How can a binder cover exposed hydrophobic side chains while satisfying the charged and polar groups around them? That is the problem at this site on a bacterial addiction module antitoxin, where leucine, isoleucine and phenylalanine lie among lysines and aspartates.

Target sequence: MYRLEIKKSAKKELDSLPNQIFQKIDKTIFSLKNNPYPYPQSIKLKGEYKRRLRIGDYRVVYTVDEQQKIVTIFRVRHRKNVYRND

Starting minibinder, 79 residues: QEEEEHPINEDDVKMMMKTARGLIAEHYKNSKDKKAIKKAEKLGKKAVKDFKKENKGKMSSERAANMFRLDFIEIVTRQ

A model of the two together, with the target as the first chain:
């Protein structure tokens, strides 16, 4: 199993979401501890260290450290905002 | 729904305890390690107490439950 870490900025983004969306994303984030590479929802991003997970209209950006067995959640964004550097 | 903001109350504490127990049960669902589970339950109790101390301002019950859940996911997955 992997440890899960959630950056404060990602927690803040999750806090801003409607509760129904929060619950869906939270369930999927918790499942990453068992499988951080769900197919086909998760894809590798440009640059070798980040992945993006699709959940409805939302995208979760995270990393997997295989040496330490840590999944780190960096961002949660609506697909319309995914290209912003916030 | 409890959209009204208020200081964390006893019903919120009960909901956070229920949340912690649920995350522990899912994390250890295939485990026979009763000592690890009891340790995690103590961590859950401490985490609820700490969350209440660290969040003295007003928030909705829904927000309190959600934010506590994110904090405890990190704690329980370290076990």
């Amino acid at each position: 199993m992997y440890r899960l870490e959630i950056k404060k900025s990602a927690k803040k983004e999750l806090d801003s979401l409607p509760n129904q969306i929060f619950q869906k994303i939270d369930k999927t984030i918790f499942s990453l501890k068992n499988n951080p590479y769900p197919y086909p929802q998760s894809i590798k991003l440009k640059g070798e260290y980040k992945r993006r997970l699709r959940i409805g209209d939302y995208r979760v950006v995270y990393t997997v450290d295989e040496q330490q067995k840590i999944v780190t959640i960096f961002r949660v964004r609506h697909r319309k905002n995914v290209y912003r550097n916030d | 729904q409890e959209e009204e903001e208020h200081p964390i109350n006893e019903d919120d504490v009960k909901m956070m305890m229920k949340t912690a127990r649920g995350l522990i049960a899912e994390h250890y669902k295939n485990s026979k390690d009763k000592k690890a589970i009891k340790k995690a339950e103590k961590l859950g109790k401490k985490a609820v107490k700490d969350f209440k101390k660290e969040n003295k301002g007003k928030m909705s019950s829904e927000r309190a439950a959600n934010m506590f859940r994110l904090d405890f996911i990190e704690i329980v997955t370290r076990q």

The binder meets the target mainly through helix 3, with help from helix 1. Each candidate is made from the best design so far. All structures and binding effects here are computed, and would need experiments to confirm them.

## Candidate 1

What does M16Q + N66R do?

Prediction: The candidate is predicted to bind much more weakly. Binder Asn66, in helix 3, hydrogen-bonds to target Asn19 and touches Phe22, while binder Met16, in helix 1, has no lasting target contact. The variant yields no reliable complex, so neither change can be singled out.

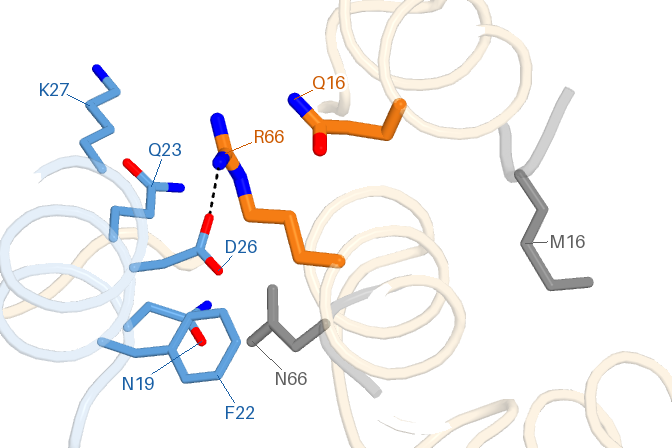
N66R + M16Q, with old side chains gray, new ones orange, and target residues including Asn19 and Phe22 blue. These views use one predicted model apiece and draw its polar contacts as dashes; the description keeps to bonds found in a majority of the models.

## Candidate 2

How does E62Y + E74V, in helix 3, fare?

Prediction: It is expected to bind more weakly. Binder Tyr62 leaves target Asn19 for Phe22, Gln23 and Asp26 as the pose shifts. Binder Val74 loses glutamate's hydrogen bond to the target's Ile6 backbone and salt bridge to Lys11, which may outweigh tyrosine's gains.

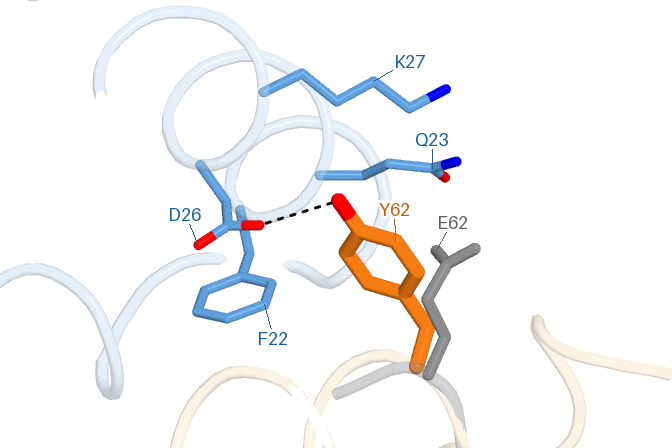
E62Y near target Phe22, Gln23 and Asp26, with the old binder overlaid on the new pose.

## Candidate 3

What about E74K + T77W?

Prediction: Much weaker binding is predicted, with no dependable pose. Binder Glu74 and Thr77 hydrogen-bond to the target strand's backbone at Ile6 and Leu4. Lysine might repel target Lys11, and tryptophan might crowd the strand.

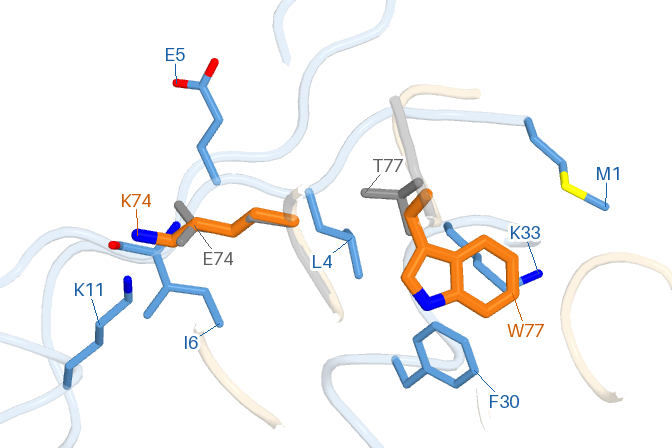
E74K + T77W overlaid on the earlier pose, near target Leu4, Ile6 and Lys11.

## Candidate 4

What follows from K35D + E74Q?

Prediction: This pair is predicted to bind more tightly and is carried forward. Binder position 35, in helix 2, makes no steady target contact either way. Binder Gln74 touches only target Ile6, giving up glutamate's polar bonds, while a shifted pose lets binder Arg63 hydrogen-bond to the target backbone at Asp15 and Leu17. These trades do not clearly explain the gain.

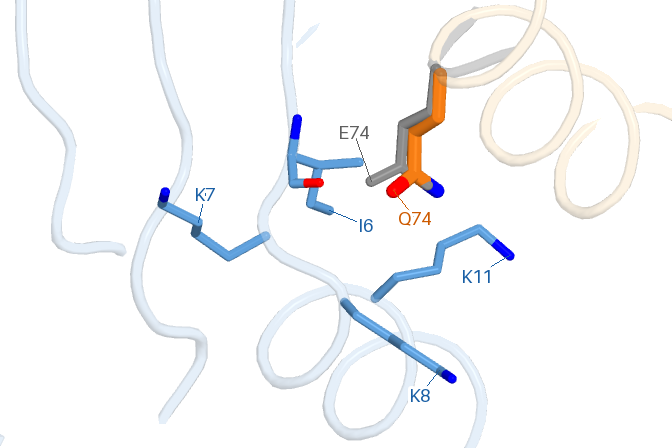
E74Q near target Ile6 and Lys11, with the old binder overlaid on the new pose.

## Candidate 5

What does the charge reversal E62R do?

Prediction: The design is predicted to bind more tightly, so Arg62 stays. This binder position moves from target Gln23 to Asn19. The pose shifts again, returning binder Leu23 and Glu26 to target Phe30, and covering that ring may supply the benefit.

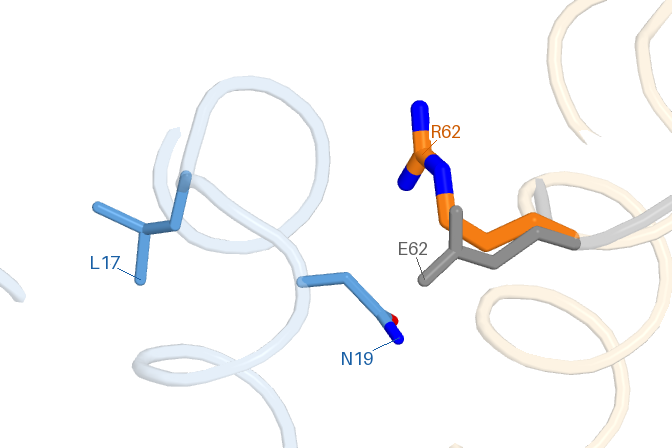
E62R near target Leu17 and Asn19, with the old binder overlaid on the new pose.

## Candidate 6

How does L23D, in helix 1, affect binding?

Prediction: The binder is expected to hold much more weakly. Its Leu23 rests against target Phe30, whereas aspartate finds no lasting partner, and binder Ile73 also leaves target Leu4. A short, charged side chain probably makes poor cover for an aromatic ring.

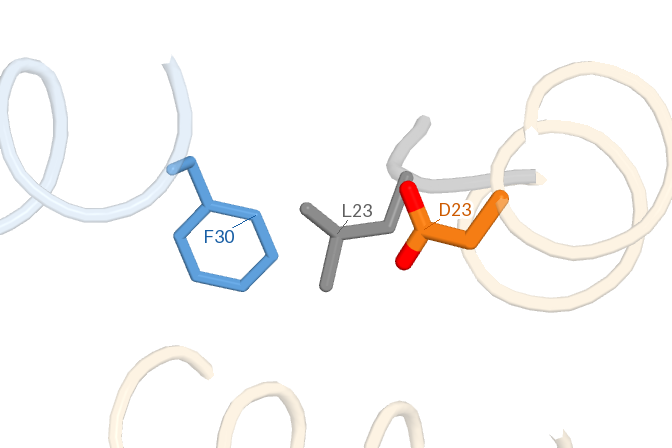
L23D beside target Phe30.

## Candidate 7

What happens with R62K + Q74E?

Prediction: Binding is predicted to weaken. Binder Lys62 loses arginine's contact with target Asn19. Binder Glu74 adds a salt bridge to target Lys11 and keeps the Ile6 backbone bond that glutamine now makes, but no longer nestles against Ile6. An extra salt bridge need not pay for lost packing.

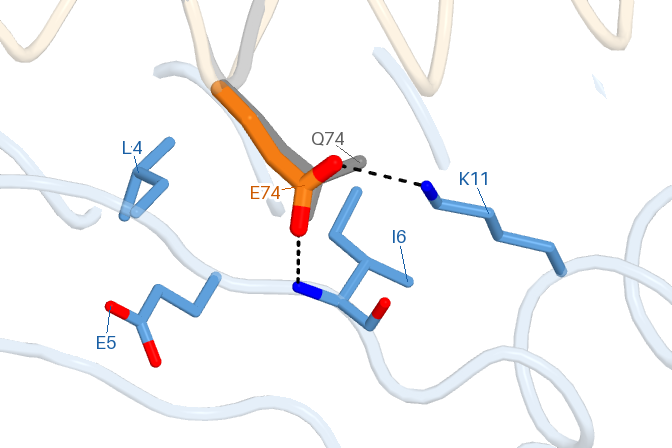
Q74E near target Glu5, Ile6 and Lys11.

## Candidate 8

And M67H + L70Y, midway along helix 3?

Prediction: This candidate is predicted to bind far more weakly, and its placement is uncertain. Binder Leu70 sits among target Ile6, Lys11, Leu14 and Phe22, with binder Met67 alongside on target Lys11, Asp15 and Phe22. Rigid, more polar rings may fit this patch badly.

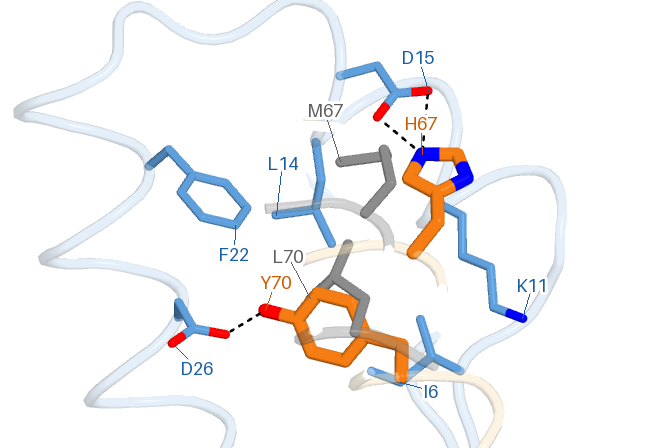
M67H + L70Y near target Ile6, Leu14 and Phe22.

## Candidate 9

What comes of moving an arginine with R63S + N66R?

Prediction: The result is predicted to bind more tightly, and both changes are kept. Binder Arg66 takes over the salt bridge to target Asp15, retains the Asn19 and Phe22 contacts, and hydrogen-bonds to the backbone of Asp15 and Leu17. Binder Ser63 also hydrogen-bonds to target Asp15. Serine may make room for an arginine that fares poorly in candidate 1, though other positions differ too.

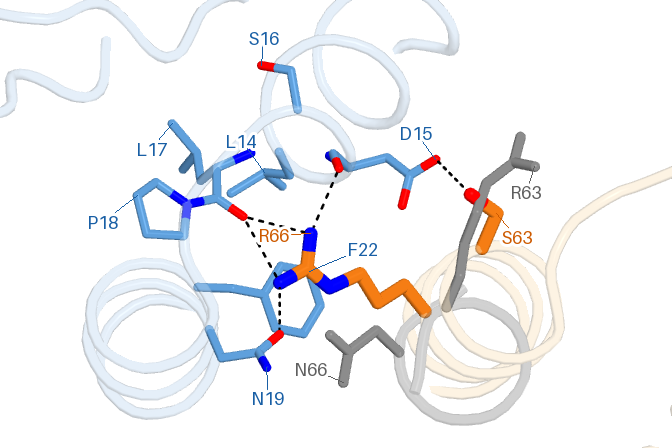
R63S + N66R near target Asp15, Leu17, Asn19 and Phe22.

## Candidate 10

How does R66H + D71S compare?

Prediction: It is expected to bind more weakly. Binder His66 keeps target Asn19 and Phe22 but loses Asp15 and Leu17. Binder Ser71 only grazes target Lys11, where aspartate forms a salt bridge. Either loss could matter.

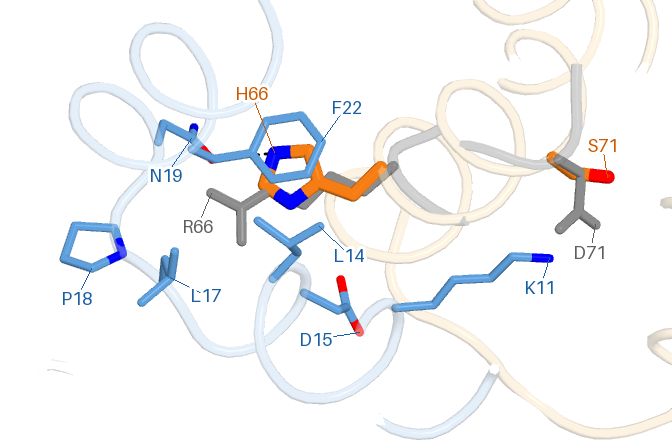
R66H + D71S near target Lys11, Asp15 and Asn19.

## Candidate 11

What do the aromatic changes R66W + R78Y bring?

Prediction: Much weaker binding is expected, and no trustworthy pose emerges. Neither ring can replace the salt bridges from binder Arg66 to target Asp15 and from binder Arg78 to target Glu5, a plausible cause.

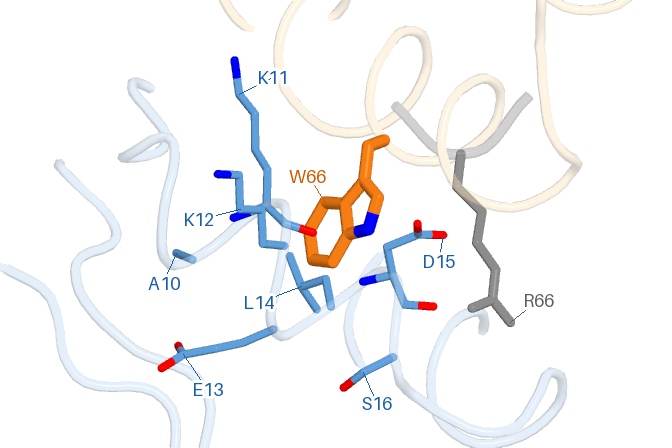
R66W overlaid on the earlier pose, near target Leu14 and Asp15.

## Candidate 12

Where does I73K + T77W lead?

Prediction: The variant is predicted to bind far more weakly. Binder Lys73 gains a salt bridge to target Asp26, and binder Trp77 lies against target Met1, Phe30 and Lys33. Both abandon target Leu4, however, and threonine's backbone hydrogen bond disappears, suggesting that the strand matters more than the new contacts.

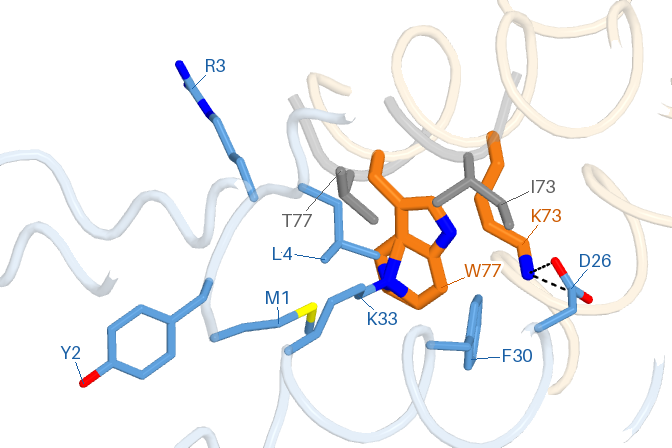
I73K + T77W near target Leu4, Asp26 and Phe30.

## Candidate 13

What if R66N + Q74E restores two starting residues?

Prediction: Computed binding is about the same, and the best design so far stands. Binder Asn66 keeps target Phe22 and hydrogen-bonds to Asp15, but lacks arginine's wider network. The salt bridge from binder Glu74 to target Lys11, this time with Ile6 packing intact, may compensate.

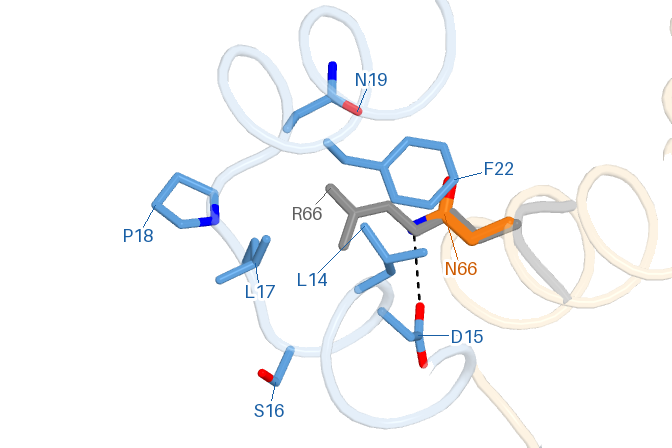
R66N near target Asp15, Asn19 and Phe22.

## Candidate 14

How about L23F + L70E?

Prediction: The pair is predicted to bind much more weakly, without a credible pose. Binder Glu70 would bring charge against target Ile6, Leu14 and Phe22, probably at a high cost in shedding water. The effect of binder Phe23, replacing leucine beside target Phe30, cannot be separated.

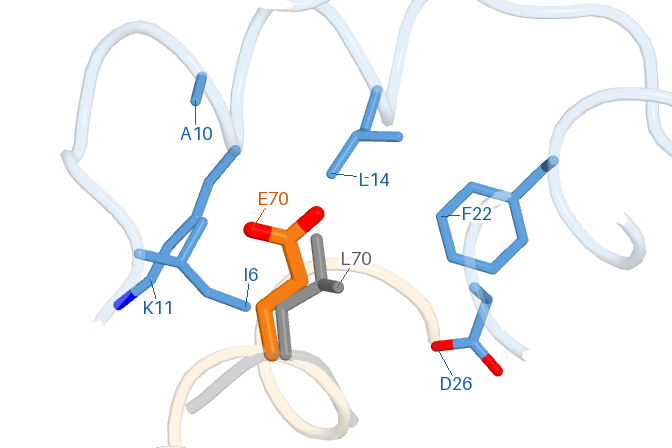
L70E overlaid on the earlier pose, near target Ile6, Leu14 and Phe22.

## Candidate 15

What is the effect of R66M + T77D?

Prediction: Modelled binding is far weaker. Binder Met66 touches target Asn19, Phe22 and Gln23 but makes none of arginine's polar bonds. Binder Asp77 keeps the target's Leu4 backbone bond and pairs with Lys33, yet stops packing against Leu4. Binder His27 also loses target Lys33, so several losses may add up.

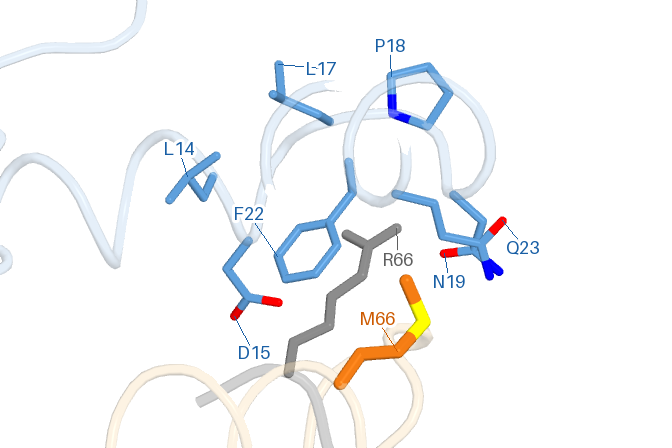
R66M near target Asp15, Asn19 and Phe22.

## Candidate 16

What do two tyrosines, H27Y + S63Y, do?

Prediction: The candidate is predicted to bind more weakly. Binder Tyr27 touches target Met1 and Lys33 without histidine's hydrogen bond to Lys33. Target Asp15 loses both its hydrogen bond from binder Ser63 and its salt bridge with binder Arg66, perhaps because tyrosine crowds them.

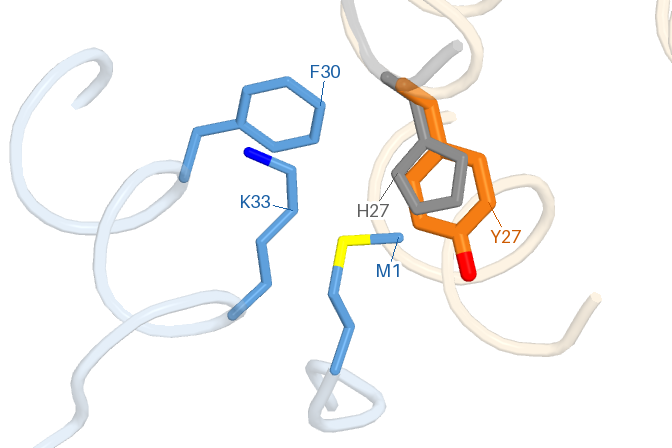
H27Y near target Met1, Phe30 and Lys33.

## Candidate 17

What does E5A, in a binder loop, do?

Prediction: Expected binding is essentially unchanged, and alanine is not adopted. Neither side chain stays in contact with the target, which fits the result.

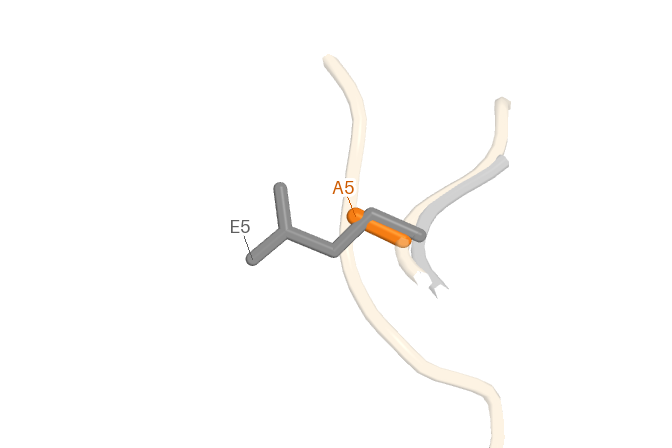
E5A, with no target residue close enough to draw.

## Candidate 18

How does H27F + R78K turn out?

Prediction: It is predicted to bind about as tightly, and neither change is kept. Binder Phe27 trades the hydrogen bond to target Lys33 for added packing against Met1 and Phe30. Binder Lys78 still touches target Arg3 but loses the Glu5 salt bridge. Gains and losses may cancel.

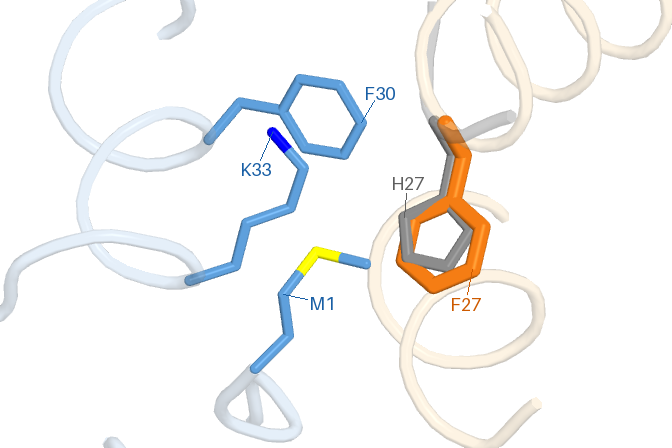
H27F near target Met1, Phe30 and Lys33.

## What this target wants

The overall best is candidate 9, carrying K35D + E62R + R63S + N66R + E74Q. It is predicted to bind much more tightly than the start, with a confidently modelled interface.

Final sequence: QEEEEHPINEDDVKMMMKTARGLIAEHYKNSKDKDAIKKAEKLGKKAVKDFKKENKGKMSSRSAARMFRLDFIQIVTRQ

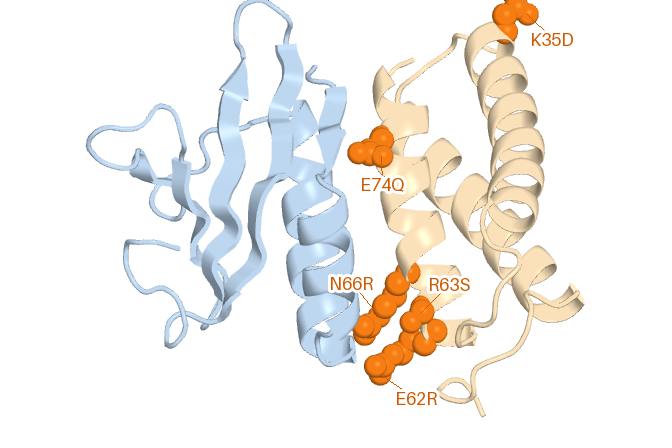
The final complex, with the target pale blue, the binder pale orange and changed side chains as orange spheres.

The predictions favor a nonpolar center: binder Leu70 against target Ile6, Leu14 and Phe22, binder Ile73 across target Leu4 and Phe30, and binder Leu23 on target Phe30. Every candidate that puts charge at these positions is predicted to bind far more weakly, though only position 23 is tested alone.

Around that center, they favor polar side chains that reach the target's backbone: binder Gln74 and Thr77 along the strand, and binder Arg66, accompanied by a small Ser63, at target Asp15 and Leu17. Asparagine at 66 with glutamate at 74 does about as well. Arginine is preferred to glutamate at binder position 62, although it has no steady target contact in the final complex. Binder Arg69, Asp71 and Arg78 supply opposite charges for target Asp26, Lys11 and Glu5.

The predictions discourage bulky rings at binder positions 63, 66, 70 and 77, though that evidence comes from paired changes, and they discourage giving up central packing just to gain a salt bridge.